# Reading a nanobody interface, swap by swap

The target is a helix-turn-helix transcriptional regulator from Actinotignum urinale, possibly a single domain of the full protein.

Target sequence: MTSPLTPEQHVAWALARTVRSRREDLHMSQDDLAFSAGINRSTIQCLENAVSDLKTRVPANPRLHTLFKLADALDLTIGELLKDVEEAYGGPHASIDIEIRRNK

The binder is a nanobody of 119 residues.

Starting sequence: EVQLLESGGGLVQPGGSLRLSCAASGRPISTLLVAWFRQAPGKERELVSEIFLDGGIYYADSVKGRFTISRDNSKNTLYLQMNSLKPEDTAVYYCNALDPGSPNPLYYWGQGTLVTVSS

Here is the predicted structure of the unmutated complex.
């Protein structure tokens, strides 16, 4: 049995996946990334789990300045950081198939 | 695809213990975000506990100190040890998983196992 994610969750998970994958490619711990970006370690943990708070599980929605700090620390442009986020923002029901009816 | 099968539910007296199991197949459980939810009669499904990819663990305040989530990667199984059970713990317990590496992730659910805490 399965259930879908909300659009906000899709966006948050796309960012989480990018940050985690790039950090691991650079052989950085979460502590290393936090230090390099000037961001709390707990914030990195939340971002990589796609939430703003682990207790409430609200989908992550980092501020623009936080995104630039992450991009700099990960040696990415903001565009590279957000490539998959942009695709997720369209969701599974957007883009070239907009005539396809949505199912609930 | 991920399939989840819960077991271990039953009838127990207040103060008793049960261990729930969730056998996963299709993907290694170590690659998944895994959680236990529960739904009491007339209430919404609520998060009980979760293991994050980094090994961090969350417990709902109502179960903290009484319940322990764990997993055994060699058996591909998630567990919930429930001690000091109370009547308000009566619910159907669901195993939940999400593959955070998927470009189009979904929540996977088991069919649930009933836990009844009653005198």
């Amino acid at each position: 049995m399965t259930s879908p994610l909300t659009p906000e969750q899709h966006v948050a998970w796309a960012l989480a996946r990018t940050v985690r994958s790039r950090r691991e490619d650079l052989h950085m711990s979460q502590d290393d990334l936090a230090f390099s970006a000037g961001i709390n370690r707990s914030t990195i943990q939340c971002l990589e789990n796609a939430v703003s708070d682990l207790k409430t599980r609200v989908p992550a929605n980092p501020r623009l300045h936080t995104l630039f700090k992450l991009a700099d620390a990960l040696d990415l442009t903001i565009g590279e950081l957000l490539k998959d986020v942009e695709e997720a923002y369209g969701g599974p029901h957007a883009s070239i198939d907009i005539e396809i009816r949505r199912n609930k | 695809e991920v399939q989840l099968l819960e077991s271990g539910g039953g009838l127990v007296q207040p103060g008793g213990s049960l261990r729930l199991s969730c056998a996963a197949s299709g993907r290694p459980i170590s690659t998944l975000l895994v959680a236990w939810f529960r739904q009491a009669p007339g209430k919404e499904r609520e998060l009980v506990s979760e293991i994050f990819l980094d090994g961090g663990i969350y417990y709902a305040d109502s179960v903290k100190g009484r319940f322990t989530i764990s997993r055994d990667n060699s058996k591909n199984t998630l567990y919930l040890q429930m001690n000091s059970l109370k009547p308000e713990d009566t619910a159907v317990y669901y195993c939940n998983a999400l593959d955070p590496g998927s470009p189009n992730p979904l929540y996977y659910w088991g069919q649930g196992t009933l836990v009844t805490v009653s005198s």

The site includes the target's N-terminal strand and loop (M1 to L5), helical residues such as W13, R17, R20 and N49, and a loop bearing L54, K55 and R57. Numbering runs sequentially along each chain, with no antibody scheme.

Every structure and change in binding here is a prediction, and nothing has been measured. Each candidate makes one swap in the current lead, initially the starting design, and is compared with it.

## P100->E

The binder's P100, in CDR3, rests against target W13. With glutamate here, predicted affinity falls sharply. No reliable pose emerges, so there are no new contacts to interpret. Proline may both shape the loop and offer the tryptophan a nonpolar surface, jobs a flexible, charged residue does poorly.

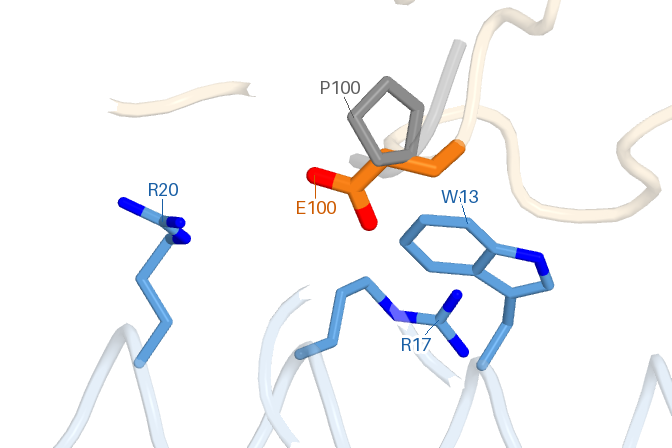
P100->E near target W13, R17 and R20, with the old side chain gray, the new one orange and target residues blue. Only one of the repeated predictions is pictured each time, with dashes for its possible hydrogen bonds; the discussion ignores those that don't recur across predictions.

## P105->F

P105, also in CDR3, sits against target L5. This swap is predicted to impair binding. Phenylalanine keeps L5 and reaches target W13 and R17, while binder L53 gains contacts too. The broader contact may fail to repay the loss of proline's backbone restraint.

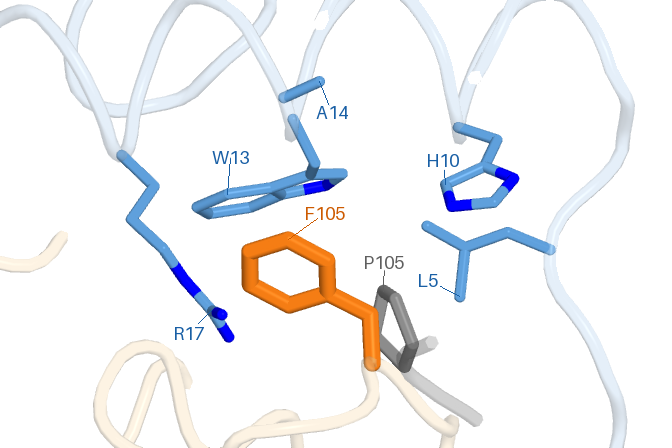
P105->F with target L5, H10, W13, A14 and R17.

## F52->Y

In CDR2, F52 lies against target N49 and L54. Tyrosine leaves predicted affinity about the same. Its ring meets the same partners and the hydroxyl adds no evident bond, so the lead keeps phenylalanine.

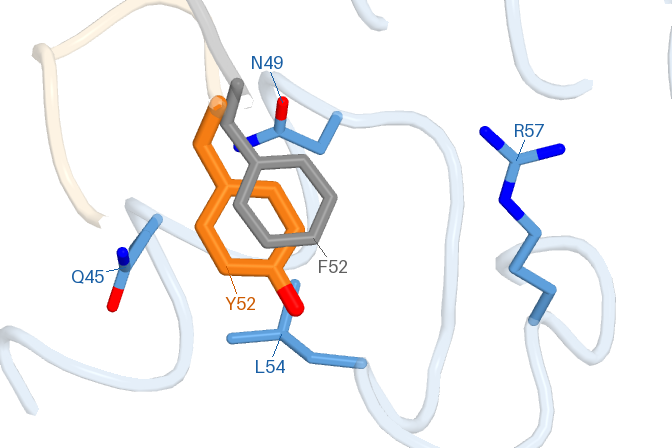
F52->Y with target Q45, N49, L54 and R57.

## E50->Q

CDR2's E50 forms a salt bridge with target R57. Predicted binding holds steady with glutamine. The neutral amide hydrogen-bonds to the same arginine, suggesting that a polar partner is enough. E50 stays.

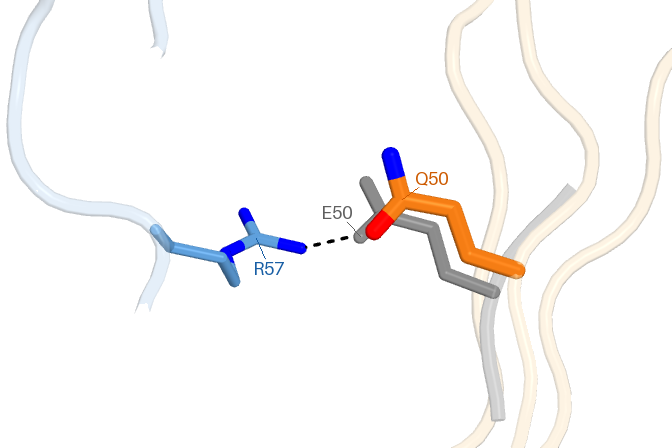
E50->Q with target R57.

## L106->N

L106 in CDR3 only grazes target T2 through L5. Asparagine is predicted to impair binding. It makes similarly faint contact, but neighboring binder Y107 loses its hydrogen bond to target Q9. The cost may be indirect, through a shift in the loop.

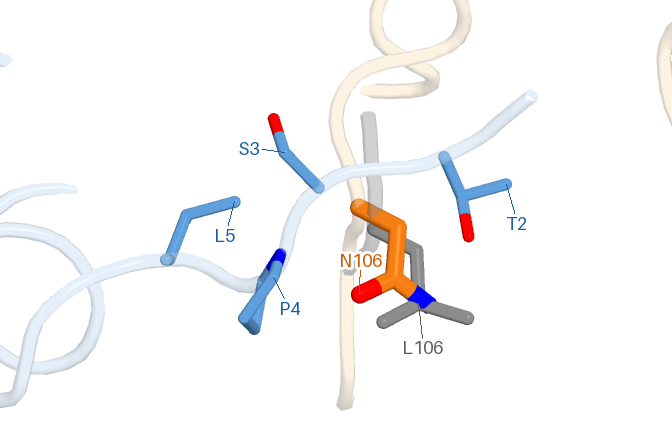
L106->N with target T2, S3, P4 and L5.

## G56->L

G56 in CDR2 has no lasting contact with the target. With leucine, predicted affinity rises, and this candidate becomes the current lead. The new side chain brushes target Q45 and L54, and binder L53 gains a backbone hydrogen bond to target N49. Since the direct contact is light, replacing a flexible glycine may help mainly by settling the loop.

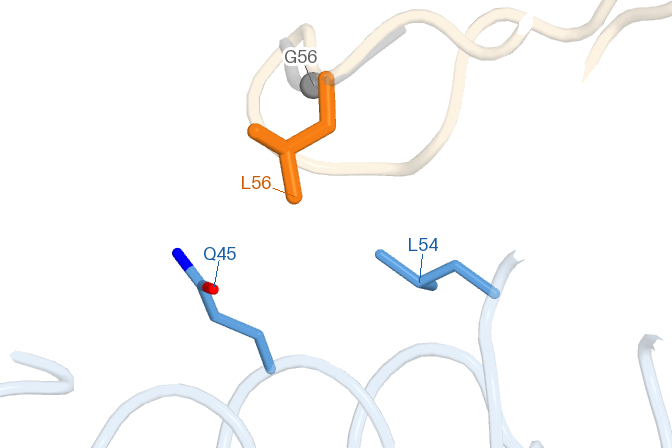
G56->L with target Q45 and L54.

## L98->I

L98 in CDR3 nestles against target L5 and W13. Predicted affinity falls with isoleucine, and the swap is dropped. Both contacts survive, and binder L56 now presses on target L54, so lost contacts are not the explanation. Branching nearer the backbone may fit this spot less well.

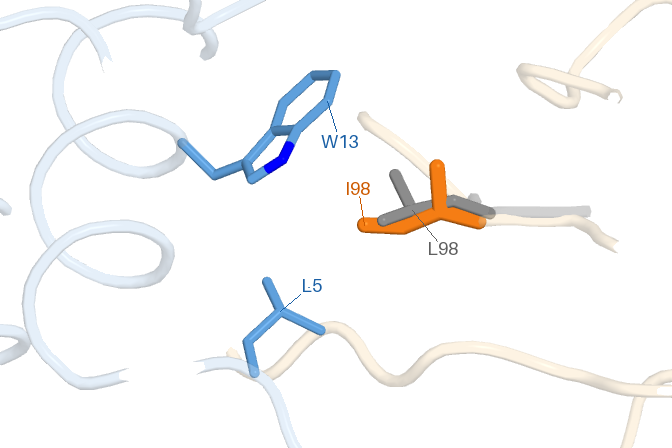
L98->I with target L5 and W13.

## Y108->F

CDR3's Y108 leans on target T2. Removing its hydroxyl makes no appreciable difference to predicted binding. Phenylalanine covers T2 as well, so the ring appears sufficient. The lead retains tyrosine.

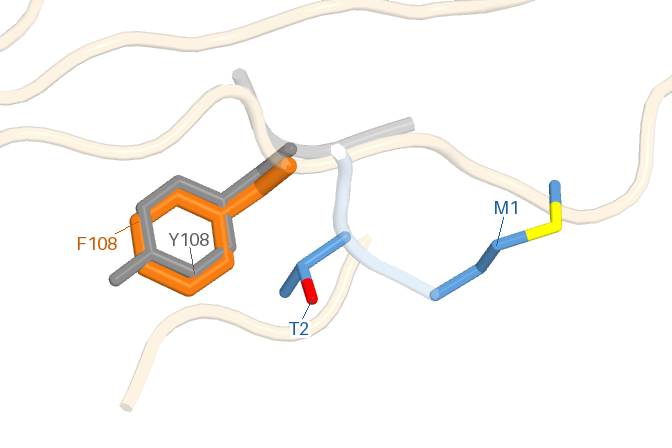
Y108->F with target M1 and T2.

## L98->F

Binder L98, still against target L5 and W13, now becomes aromatic. The swap is predicted to impair binding severely. Phenylalanine touches both partners, but binder S102 loses its backbone hydrogen bond to target R17, possibly because the ring displaces CDR3. Together with isoleucine, this suggests that the position needs leucine's shape as well as its hydrophobicity.

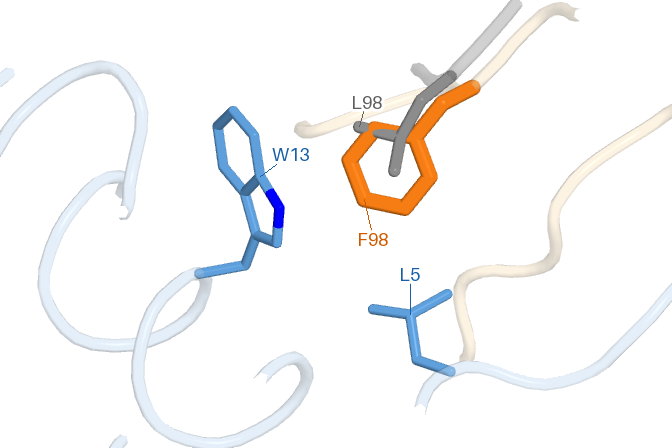
L98->F with target L5 and W13.

## G55->D

G55 in CDR2 makes no consistent target contact. Aspartate is predicted to improve binding and joins L56 in the current lead. It finds no steady partner either, but binder L53 now lies against target R20, and binder L56 against target L54. A better-positioned loop is plausible, though both contacts also appeared in candidates that brought no gain, so the cause is uncertain.

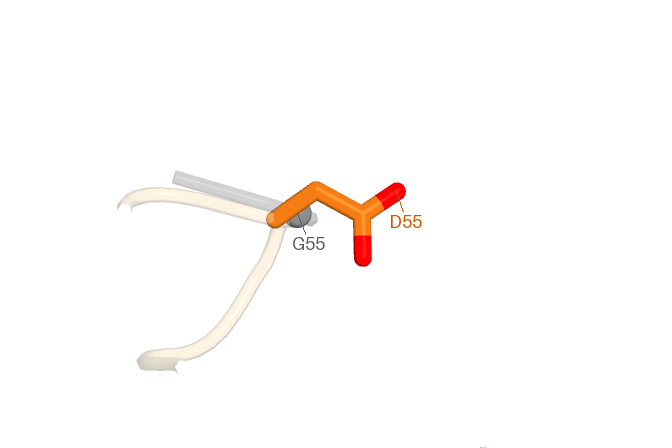
G55->D, with no target residue near enough to draw.

## L33->N

L33 in CDR1 presses against target W13. Predicted affinity falls with asparagine. The new residue only skims target W13 and N49, and binder L53 loses both its packing and its backbone hydrogen bond with N49. A short polar side chain probably covers the tryptophan too poorly.

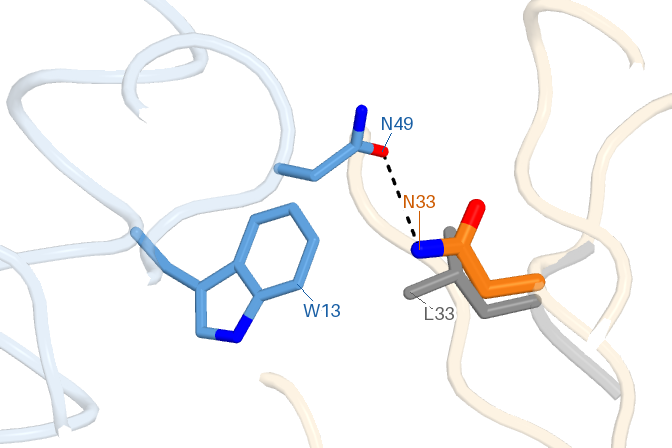
L33->N with target W13 and N49.

## L33->K

The same binder leucine, in contact with target W13, is next exchanged for lysine. Predicted affinity is essentially unchanged, and leucine stays. Lysine maintains the W13 contact, although its positive charge lies near target R57. Its long hydrocarbon stem likely supplies the surface that asparagine lacks.

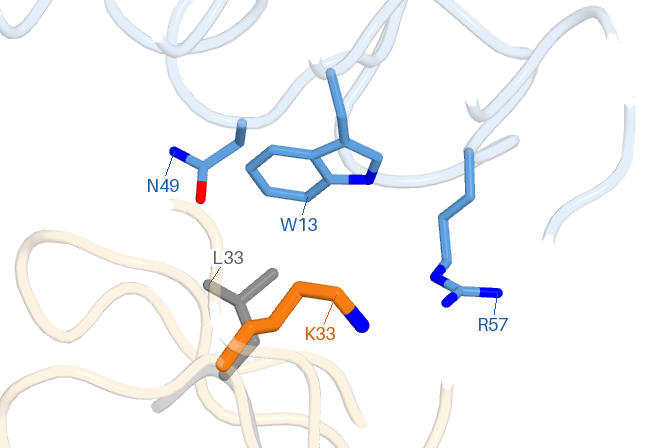
L33->K with target W13, N49 and R57.

## S102->E

S102 in CDR3 makes a backbone hydrogen bond to target R17. Glutamate neither improves nor impairs predicted binding noticeably, and is not kept. The bond persists and no salt bridge appears, consistent with an interaction that depends little on the side chain.

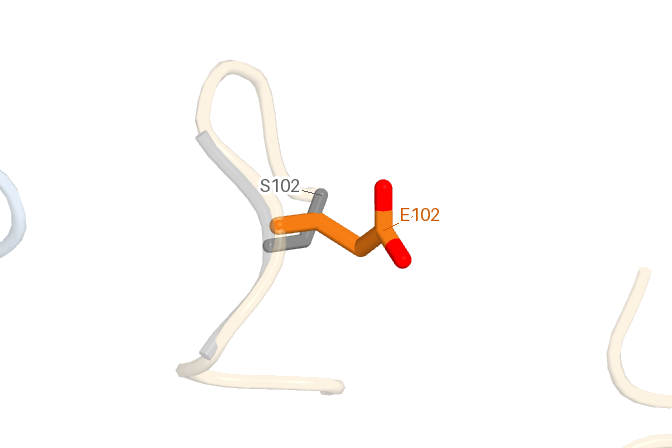
S102->E, with no target residue near enough to draw.

## L53->F

CDR2's L53 touches target R20 and N49 and has a backbone hydrogen bond to the latter. Phenylalanine is predicted to impair binding, so leucine remains. The new residue preserves these interactions and adds target W13 and E48, while binder framework residues F37 and N96 pick up target R57. The contacts do not explain the loss, though the bulkier ring may force a less favorable seating.

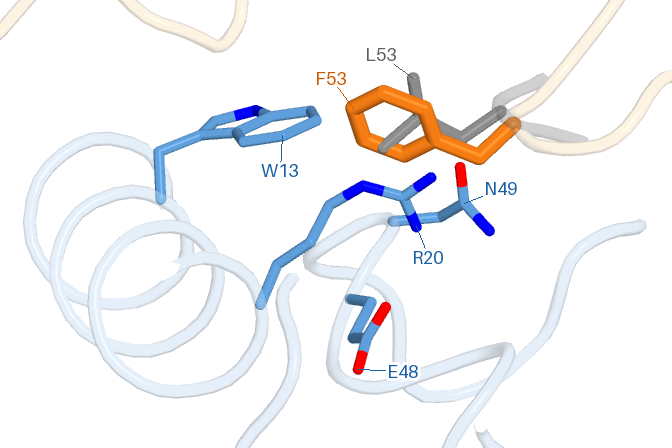
L53->F with target W13, R20, E48 and N49.

## L106->E

Binder L106, lightly touching target T2 through L5, is replaced by glutamate. Predicted binding stays level, and the lead is unchanged. Glutamate lies against target T2 and hydrogen-bonds to it, perhaps offsetting whatever leucine provided. Polarity alone therefore seems unlikely to explain the earlier asparagine result.

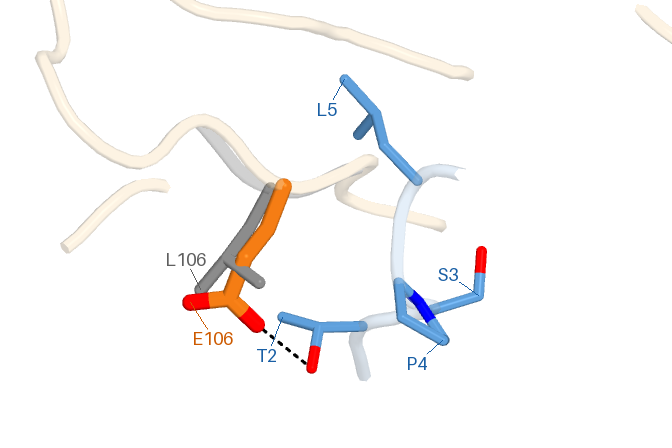
L106->E with target T2, S3, P4 and L5.

## N104->D

N104 in CDR3 makes glancing contact with target H10. Predicted affinity scarcely moves with aspartate, and the swap is not adopted. The contact remains marginal, which probably leaves the added charge little to act on.

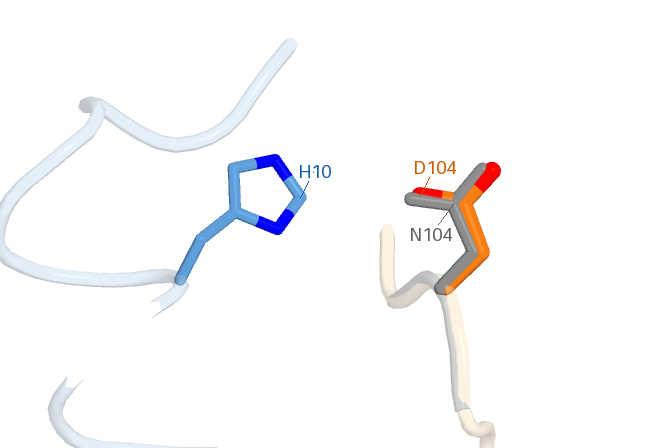
N104->D with target H10.

## The resulting design

The best design carries G56->L and G55->D. Its predicted binding is far better than the starting design's, and its interface is modelled with confidence. Binder D54, which began hydrogen-bonded to target Q45, now forms a salt bridge with target R20, though it also sits near the like-charged target E48.

Final sequence: EVQLLESGGGLVQPGGSLRLSCAASGRPISTLLVAWFRQAPGKERELVSEIFLDDLIYYADSVKGRFTISRDNSKNTLYLQMNSLKPEDTAVYYCNALDPGSPNPLYYWGQGTLVTVSS

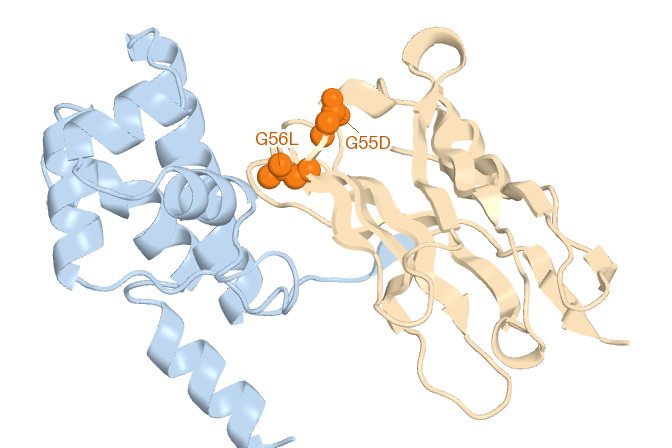
The final complex, with the target pale blue, the binder pale orange and side chains that differ from the start as orange spheres.

## What this target wants

The predictions favor well-fitted nonpolar cover for target L5 and W13: leucine at binder position 98, prolines at 100 and 105, and leucine or a side chain with a long hydrocarbon stem at 33. Binder Y107 and framework W109 hydrogen-bond backbone to backbone with the target's N-terminal strand, though neither was varied.

In CDR2, the predictions favor leucine at 53, and aspartate at 55 and leucine at 56 over glycines. Either aromatic tested serves at binder positions 52 and 108, and either glutamate or glutamine at 50 can partner target R57.

They disfavor phenylalanine at binder positions 53, 98 and 105, isoleucine at 98, glutamate at 100, and asparagine at 33 or 106. Acidic side chains at 102, 104 and 106 bring no predicted benefit. Throughout, fit appears to matter more than how much of the target a side chain touches.